A nanobody against the conjugal transfer protein TraK

How does a binder take hold of a surface where oily side chains lie right beside charged ones? Nonpolar groups gain from being covered, while charged groups give up water reluctantly unless they are offered a partner. That is the problem at a largely helical site on TraK, a conjugal transfer protein from Aeromonas, and our binder is a nanobody. Every structure and binding effect here is a computed prediction and may be mistaken.

The target, possibly one domain of the full protein: MTTKFEQEITAYMSRELESGSLKRADYPAAFLLARTDVMDAMEAGYDLKTIWEFLRETGRIPFRYETFLKYVRKYITERTEGGSTVCSLASK

The starting nanobody: EVQLAESGGGLVEPGGSLRLSCAASGRTSDIALMGWGRQAPGKQRELVATITASGITGYVDSVKGRFTISRDNAKNTVYLQMNSLKPEDTAVYYCNALADDDDGISLLSWGQGTQVTVSS

Residues are numbered sequentially along each chain, without an antibody numbering scheme. All substitutions are in the nanobody. Each mutant is made from, and compared with, the working design, meaning the best one so far.

1. Is binding impaired by Leu98 to Met? Yes, it is predicted to be severely impaired. Leu98, in the CDR3 loop, rests against the target's Ala29, Leu32 and Leu33, and with Met the nanobody has no reliable placement. Both side chains are nonpolar, so this patch probably favors the compact, branched shape of Leu over a longer, flexible chain. We keep Leu.

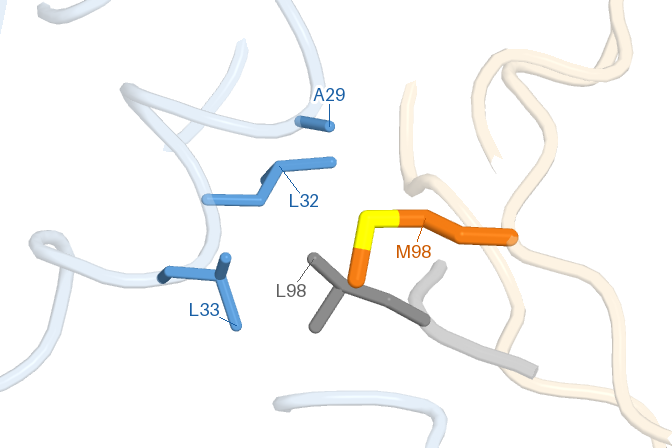
Leu98 to Met, with the old side chain in gray, the new one in orange and the target's Ala29, Leu32 and Leu33 in blue. Only one of the repeated predictions is pictured each time, with dashes for its possible hydrogen bonds; the text counts only contacts that most of the models share.

2. Is there any binding penalty from Gly104 to Lys together with Leu108 to Tyr, both in CDR3? None; the prediction is a bonus. Gly104 only grazed the target's Arg35 and Arg79, and Lys makes no lasting contact. Leu108 lay against the target's Phe5, Glu6 and Ile9, and Tyr keeps the first two. Nanobody Leu107 leaves the target's Glu6 and Leu33, while framework residues Gln44 and Glu46 reach the target's Lys4, Glu46 through a salt bridge. An aromatic ring beside Phe5 is an appealing explanation, but we cannot divide the credit. Both substitutions enter the working design.

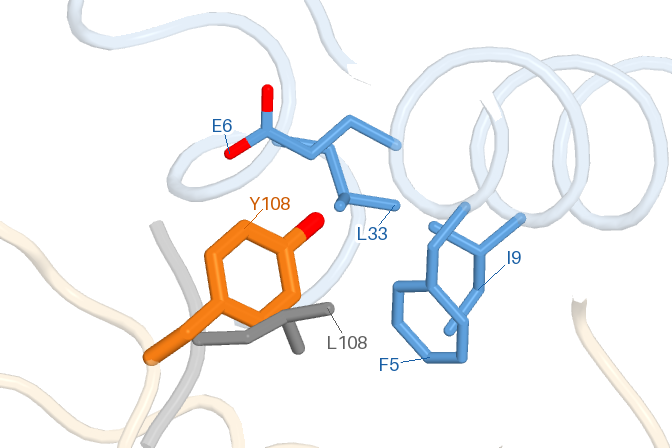
Leu108 to Tyr, near the target's Phe5, Glu6, Ile9 and Leu33.

3. Does Lys104 to Gly with Tyr108 to Ser hurt or help? It hurts badly, by prediction. Lys104 had no stable partner, Tyr108 covered the target's Phe5 and Glu6, and the mutant finds no dependable binding position. Notice that it differs from the starting nanobody only in having Ser for Leu at 108. That suggests a small polar side chain covers too little here, so Lys104 and Tyr108 stay.

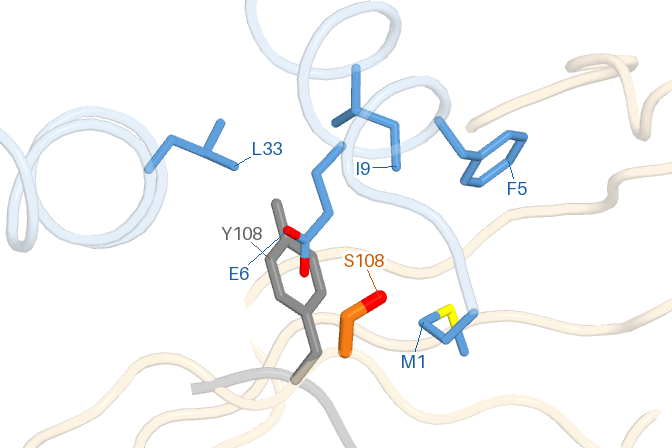
Tyr108 to Ser, with target residues including Phe5, Glu6 and Ile9.

4. What is your verdict on Ala53 to Arg with Tyr108 to Leu: a help, a hindrance or neither? A major predicted hindrance. Ala53, in CDR2, touches the target's Ala25 and hydrogen-bonds through its backbone to Asp26, while Tyr108 meets Phe5 and Glu6. The mutant cannot be placed with confidence. Since Leu108 was accommodated at the start, we may suspect crowding by the long Arg, though it is never tested alone. Neither substitution is kept.

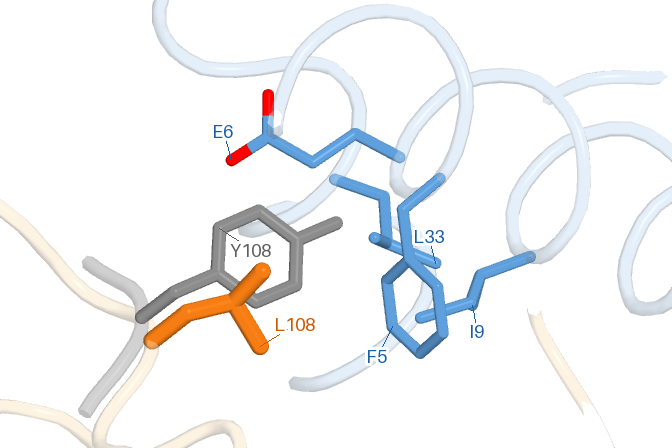
Tyr108 to Leu, beside the target's Phe5, Glu6, Ile9 and Leu33.

5. Is binding impaired by Ala32 to Asp with Asp102 to Phe? Yes, heavily, in the model. Ala32, in CDR1, sits against the target's Pro28 and Ala29, and Asp102, in CDR3, forms a salt bridge with its Arg79. No convincing complex survives. One substitution brings charge to a nonpolar contact and the other removes a paired charge, so either could be responsible. We discard both.

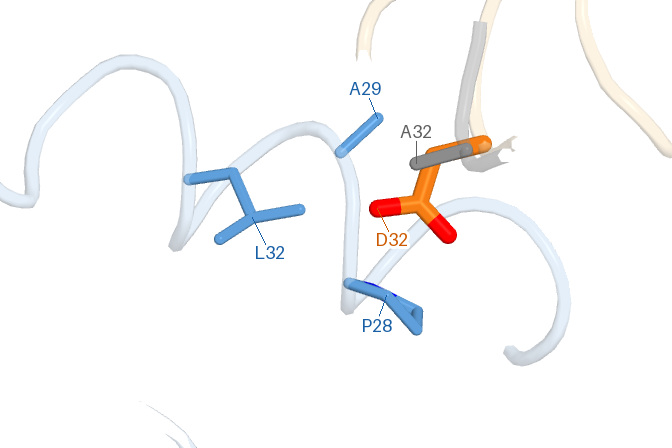
Ala32 to Asp, with the mutant overlaid on the earlier design's pose near the target's Pro28, Ala29 and Leu32.

6. Does nanobody Leu33 to Gln carry a binding penalty? Yes, a large one is predicted. This CDR1 leucine contacts the target's Ile9, and with Gln the arrangement of the two proteins becomes uncertain. An amide needs hydrogen-bond partners, which an isoleucine side chain cannot supply, and that may be the cost. Leu remains.

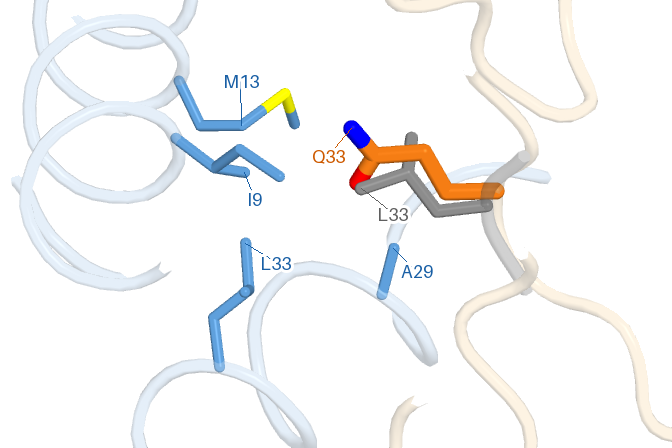
Nanobody Leu33 to Gln, facing the target's Ile9, Met13, Ala29 and Leu33.

7. Does nanobody Leu33 to Ile hurt or help? It is expected to hurt, though less than Gln. Ile trades the target's Ile9 for its Met13, Ala29 and Leu33. Nanobody Arg45, Leu47 and Thr50 gain contacts with the target's Phe5, Tyr12 and Met13 respectively, but Gln44 and Glu46 lose Lys4, salt bridge included. Branching closer to the backbone seems to shift the whole fit, so nonpolar character alone is not enough. We stay with Leu.

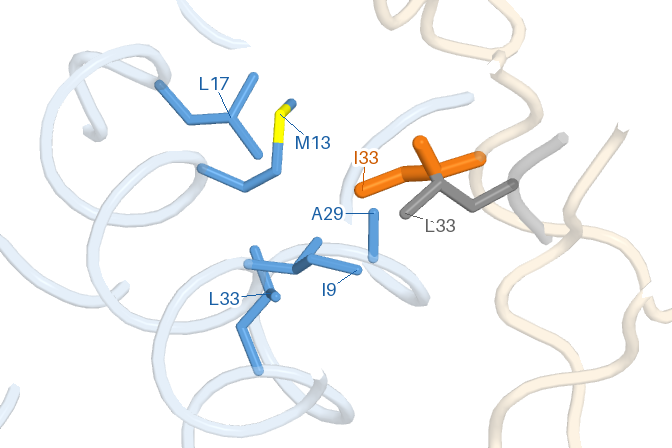
Nanobody Leu33 to Ile, among the target's Ile9, Met13, Leu17, Ala29 and Leu33.

8. How would you judge Ser54 to Tyr with Asp100 to Ser? The computed verdict is a serious hindrance. Ser54, in CDR2, touches the target's Lys23 and hydrogen-bonds to Asp26 through both backbone and side chain. Asp100, in CDR3, lies against the target's Tyr75 and pairs with Arg79. The mutant has no trustworthy placement. Two polar anchors are disturbed at once, so we cannot single one out, and both original residues stay.

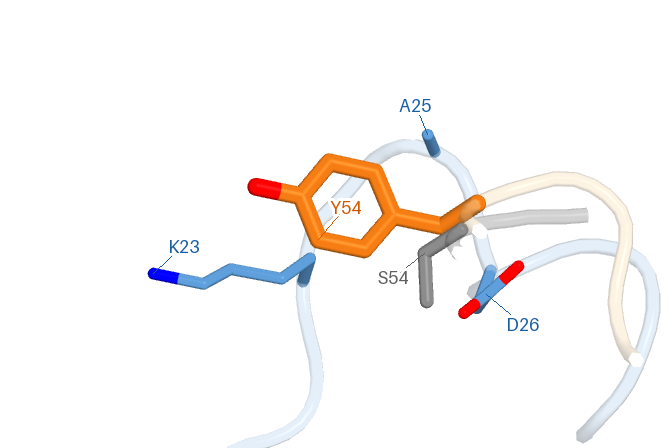
Ser54 to Tyr, next to the target's Lys23, Ala25 and Asp26.

9. Is binding impaired by Ile105 to Leu? No, predicted binding is preserved. Either side chain at this CDR3 position merely brushes the target's Arg35. The exchange of isomers that mattered at nanobody position 33 passes unnoticed here, presumably because so little is in contact. With nothing gained, Ile stays.

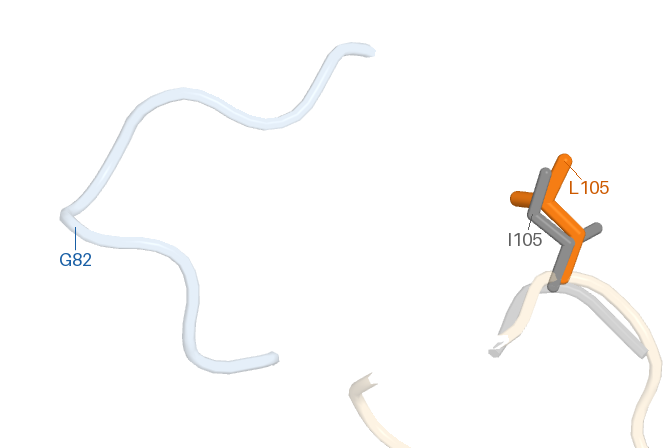
Ile105 to Leu, shown with the target's Gly82.

10. Any binding penalty from Ser54 to Asp alone? Yes, the model gives a steep one. Ser touched the target's Lys23 and made two hydrogen bonds to Asp26, whereas Asp leaves no credible bound arrangement. You might expect Lys23 to welcome an acid, but the substitution replaces a hydrogen-bond donor with a negative charge beside Asp26, and repulsion probably dominates. Ser is retained.

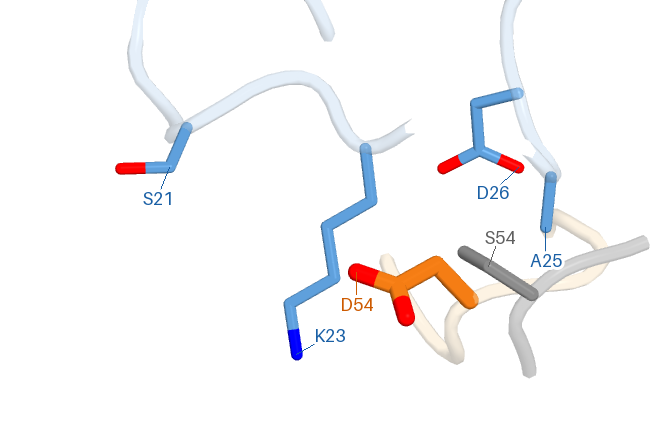
Ser54 to Asp, near the target's Ser21, Lys23, Ala25 and Asp26.

11. Does Asp103 to His hurt or help? Neither, as predicted. Asp103, in CDR3, has only a glancing contact with the target's Arg79, while His touches Glu81 and hydrogen-bonds to it. A new bond at the rim may be worth little because water already serves both partners well. The working design is unchanged.

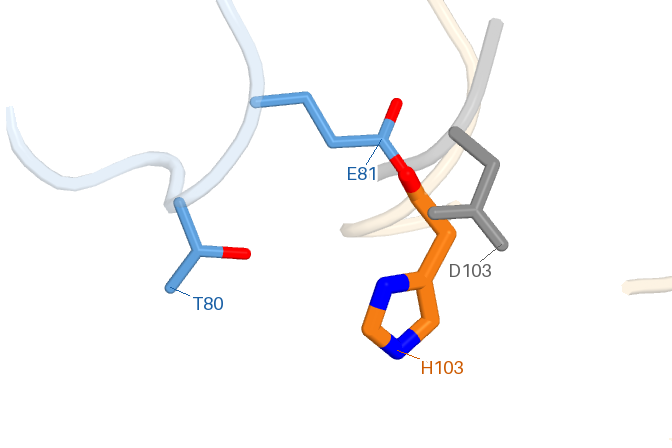
Asp103 to His, beside the target's Thr80 and Glu81.

12. Would you call Gly58 to Tyr a help, a hindrance or neither? A hindrance to modelled binding. Gly58, in CDR2, hardly reaches the target's Tyr12, and the new ring settles against it. However, nanobody Leu33 moves from the target's Ile9 to Ala29, and Gln44 and Glu46 no longer lie snugly against Lys4. The added bulk appears to buy one contact by disturbing others, so we keep Gly.

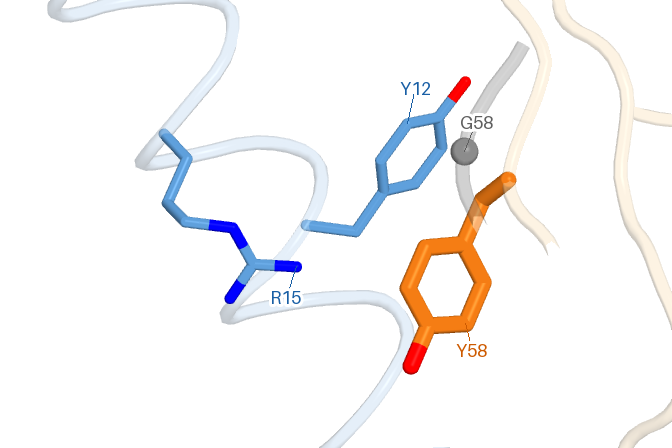
Gly58 to Tyr, near the target's Tyr12 and Arg15.

13. Is binding impaired by Asp101 to Tyr? No, it is expected to hold about level. This CDR3 residue hydrogen-bonds to the target's Arg79 through its backbone, which Tyr does equally well, and that probably explains the tolerance. Nanobody Asp100 loses its salt bridge to Arg79, while Thr52 gains contact with the target's Asp26. The mutant offers no advantage and is set aside.

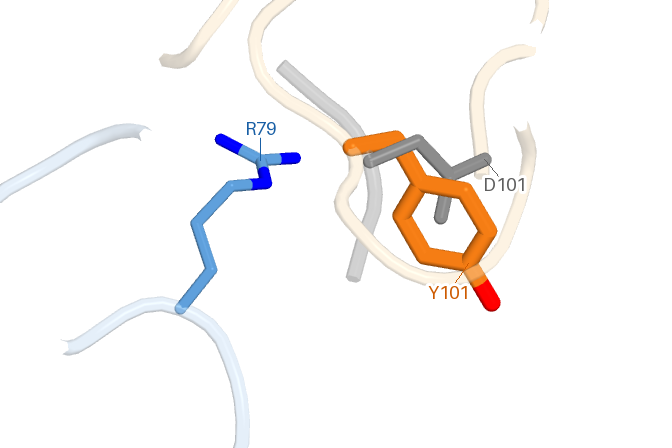
Asp101 to Tyr, with the target's Arg79.

14. Is there a binding penalty from Gly58 to Trp? Yes, a penalty is predicted. Trp leans on the target's Tyr12, which Gly scarcely reached. As with Tyr, nanobody Leu33 exchanges the target's Ile9 for Ala29, and Gln44 and Glu46 lose close contact with Lys4. Two rings causing the same rearrangement strengthen the inference that bulk fits poorly here. Gly stays.

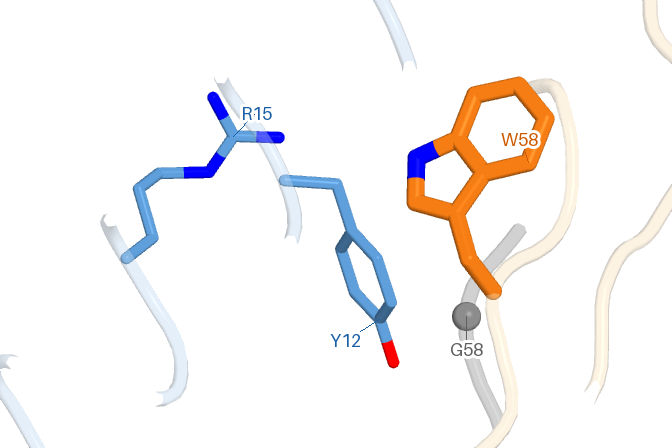
Gly58 to Trp, alongside the target's Tyr12 and Arg15.

15. Does Thr50 to Val hurt or help? It helps, according to the prediction. Thr50, in CDR2, touches the target's Tyr12, and Val reaches both Tyr12 and Ile9. Nanobody Leu33 adds a contact with the target's Ala29, although Ile56 loses its backbone hydrogen bond to Tyr12 and its contact with Glu16. Val has nearly the shape of Thr, with a methyl for the hydroxyl, so the gain probably comes from matching a nonpolar surface without adding bulk. Val50 joins the working design.

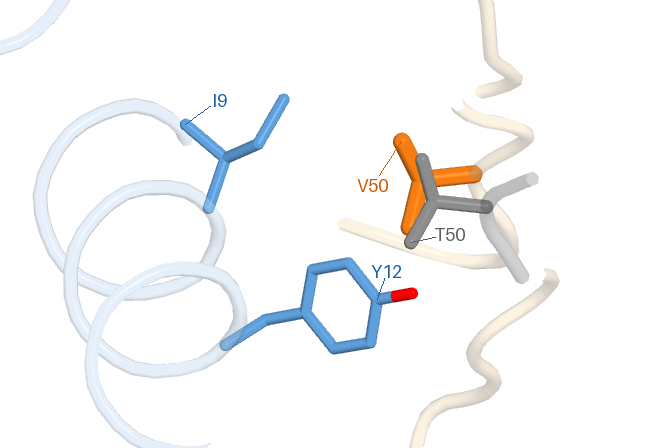
Thr50 to Val, facing the target's Ile9 and Tyr12.

16. What is your verdict on Leu98 to Phe? A large hindrance in the calculation. Phe meets the same target residues as Leu, namely Ala29, Leu32 and Leu33. Elsewhere, nanobody Ala32 loses the target's Pro28, and Gln44 loses Lys4. The ring may be too large for the space, but these modest contact changes do not explain so great a drop. We keep Leu.

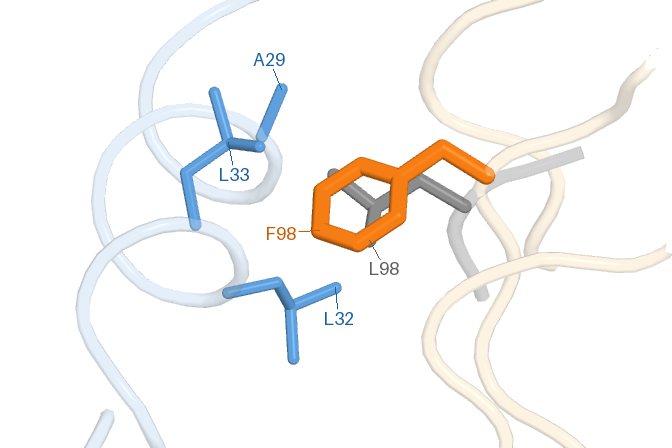
Leu98 to Phe, against the target's Ala29, Leu32 and Leu33.

17. Is binding impaired by Leu98 to Lys? Yes, the predicted damage is severe. The contacts with the target's Ala29, Leu32 and Leu33 give way to a complex with no well-defined geometry. Lys lacks the branched shape of Leu and also brings a charge to a nonpolar patch, where it would probably be costly to bury. Leu98 remains.

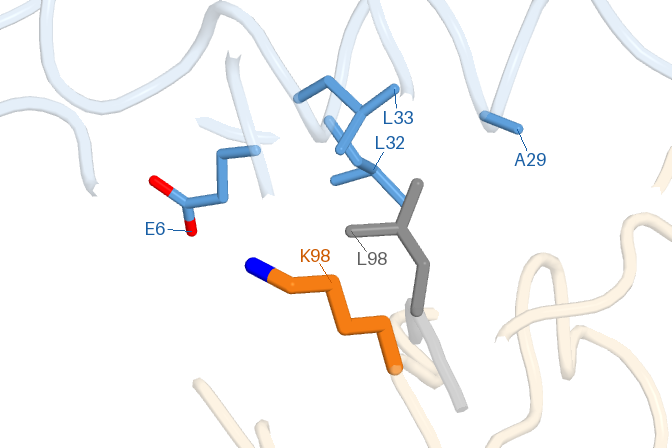
Leu98 to Lys, shown with the target's Glu6, Ala29, Leu32 and Leu33.

18. Any binding penalty from Thr52 to Leu? None; it is a computed bonus. Thr52, in CDR2, hydrogen-bonds to the target's Asp26. Leu gives up that bond but touches Tyr12, Met13 and Asp26, and nanobody Asp102 gains a backbone hydrogen bond to the target's Arg79. The trade probably pays because Leu covers more nonpolar surface while Ala53 and Ser54 still supply partners for Asp26. Leu52 is carried forward.

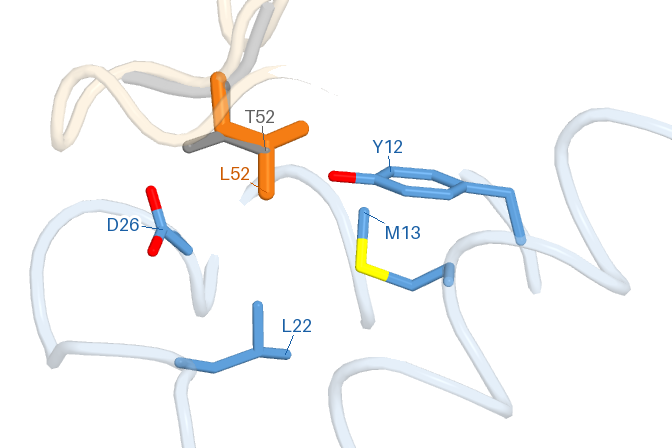
Thr52 to Leu, among the target's Tyr12, Met13, Leu22 and Asp26.

The best design overall carries Thr50 to Val, Thr52 to Leu, Gly104 to Lys and Leu108 to Tyr. Its interface is modelled with confidence, and it is predicted to bind far better than the starting nanobody.

Its sequence: EVQLAESGGGLVEPGGSLRLSCAASGRTSDIALMGWGRQAPGKQRELVAVILASGITGYVDSVKGRFTISRDNAKNTVYLQMNSLKPEDTAVYYCNALADDDDKISLYSWGQGTQVTVSS

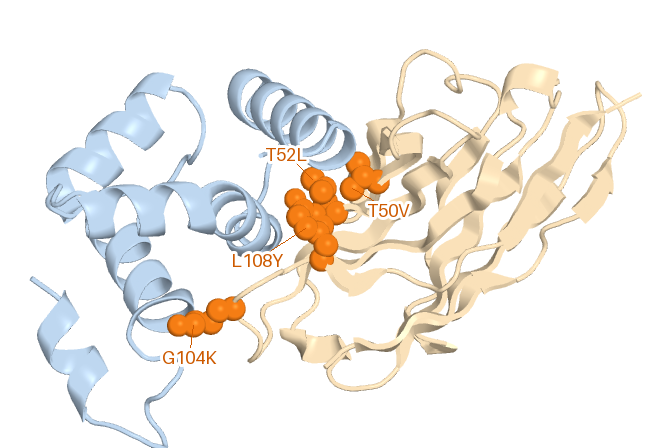
The final complex, with the target in pale blue, the nanobody in pale orange and side chains that differ from the start as orange spheres.

So what does this target want? The predictions favor closely fitted nonpolar side chains across its helices: nanobody Leu98 against the target's Ala29, Leu32 and Leu33, nanobody Leu33 against Ile9 and Ala29, Val50 against Tyr12, and Leu52 against Tyr12 and Met13. They favor a substantial side chain at 108, where Tyr joins nanobody Leu47, Asn96 and Trp110 around the target's Phe5, although Tyr's benefit was never separated from that of Lys104.

Among the polar contacts, they favor a small hydrogen-bond donor, Ser54, at the target's Asp26. The best design also keeps Glu46 paired with the target's Lys4, and Asp100 to Asp102 gathered at Arg79, partly through backbone bonds. The single substitutions tried at nanobody positions 101, 103 and 105 make little difference.

The predictions argue against reshaping the nanobody's Leu33 or Leu98, making either one polar, setting an acid at 54, putting a large ring at 58 or shrinking 108 to Ser. Small residues at 32 and 53 are the cautious choice, since those positions were changed only in pairs. Throughout, a new contact seems useful only when the rest of the interface can accommodate it.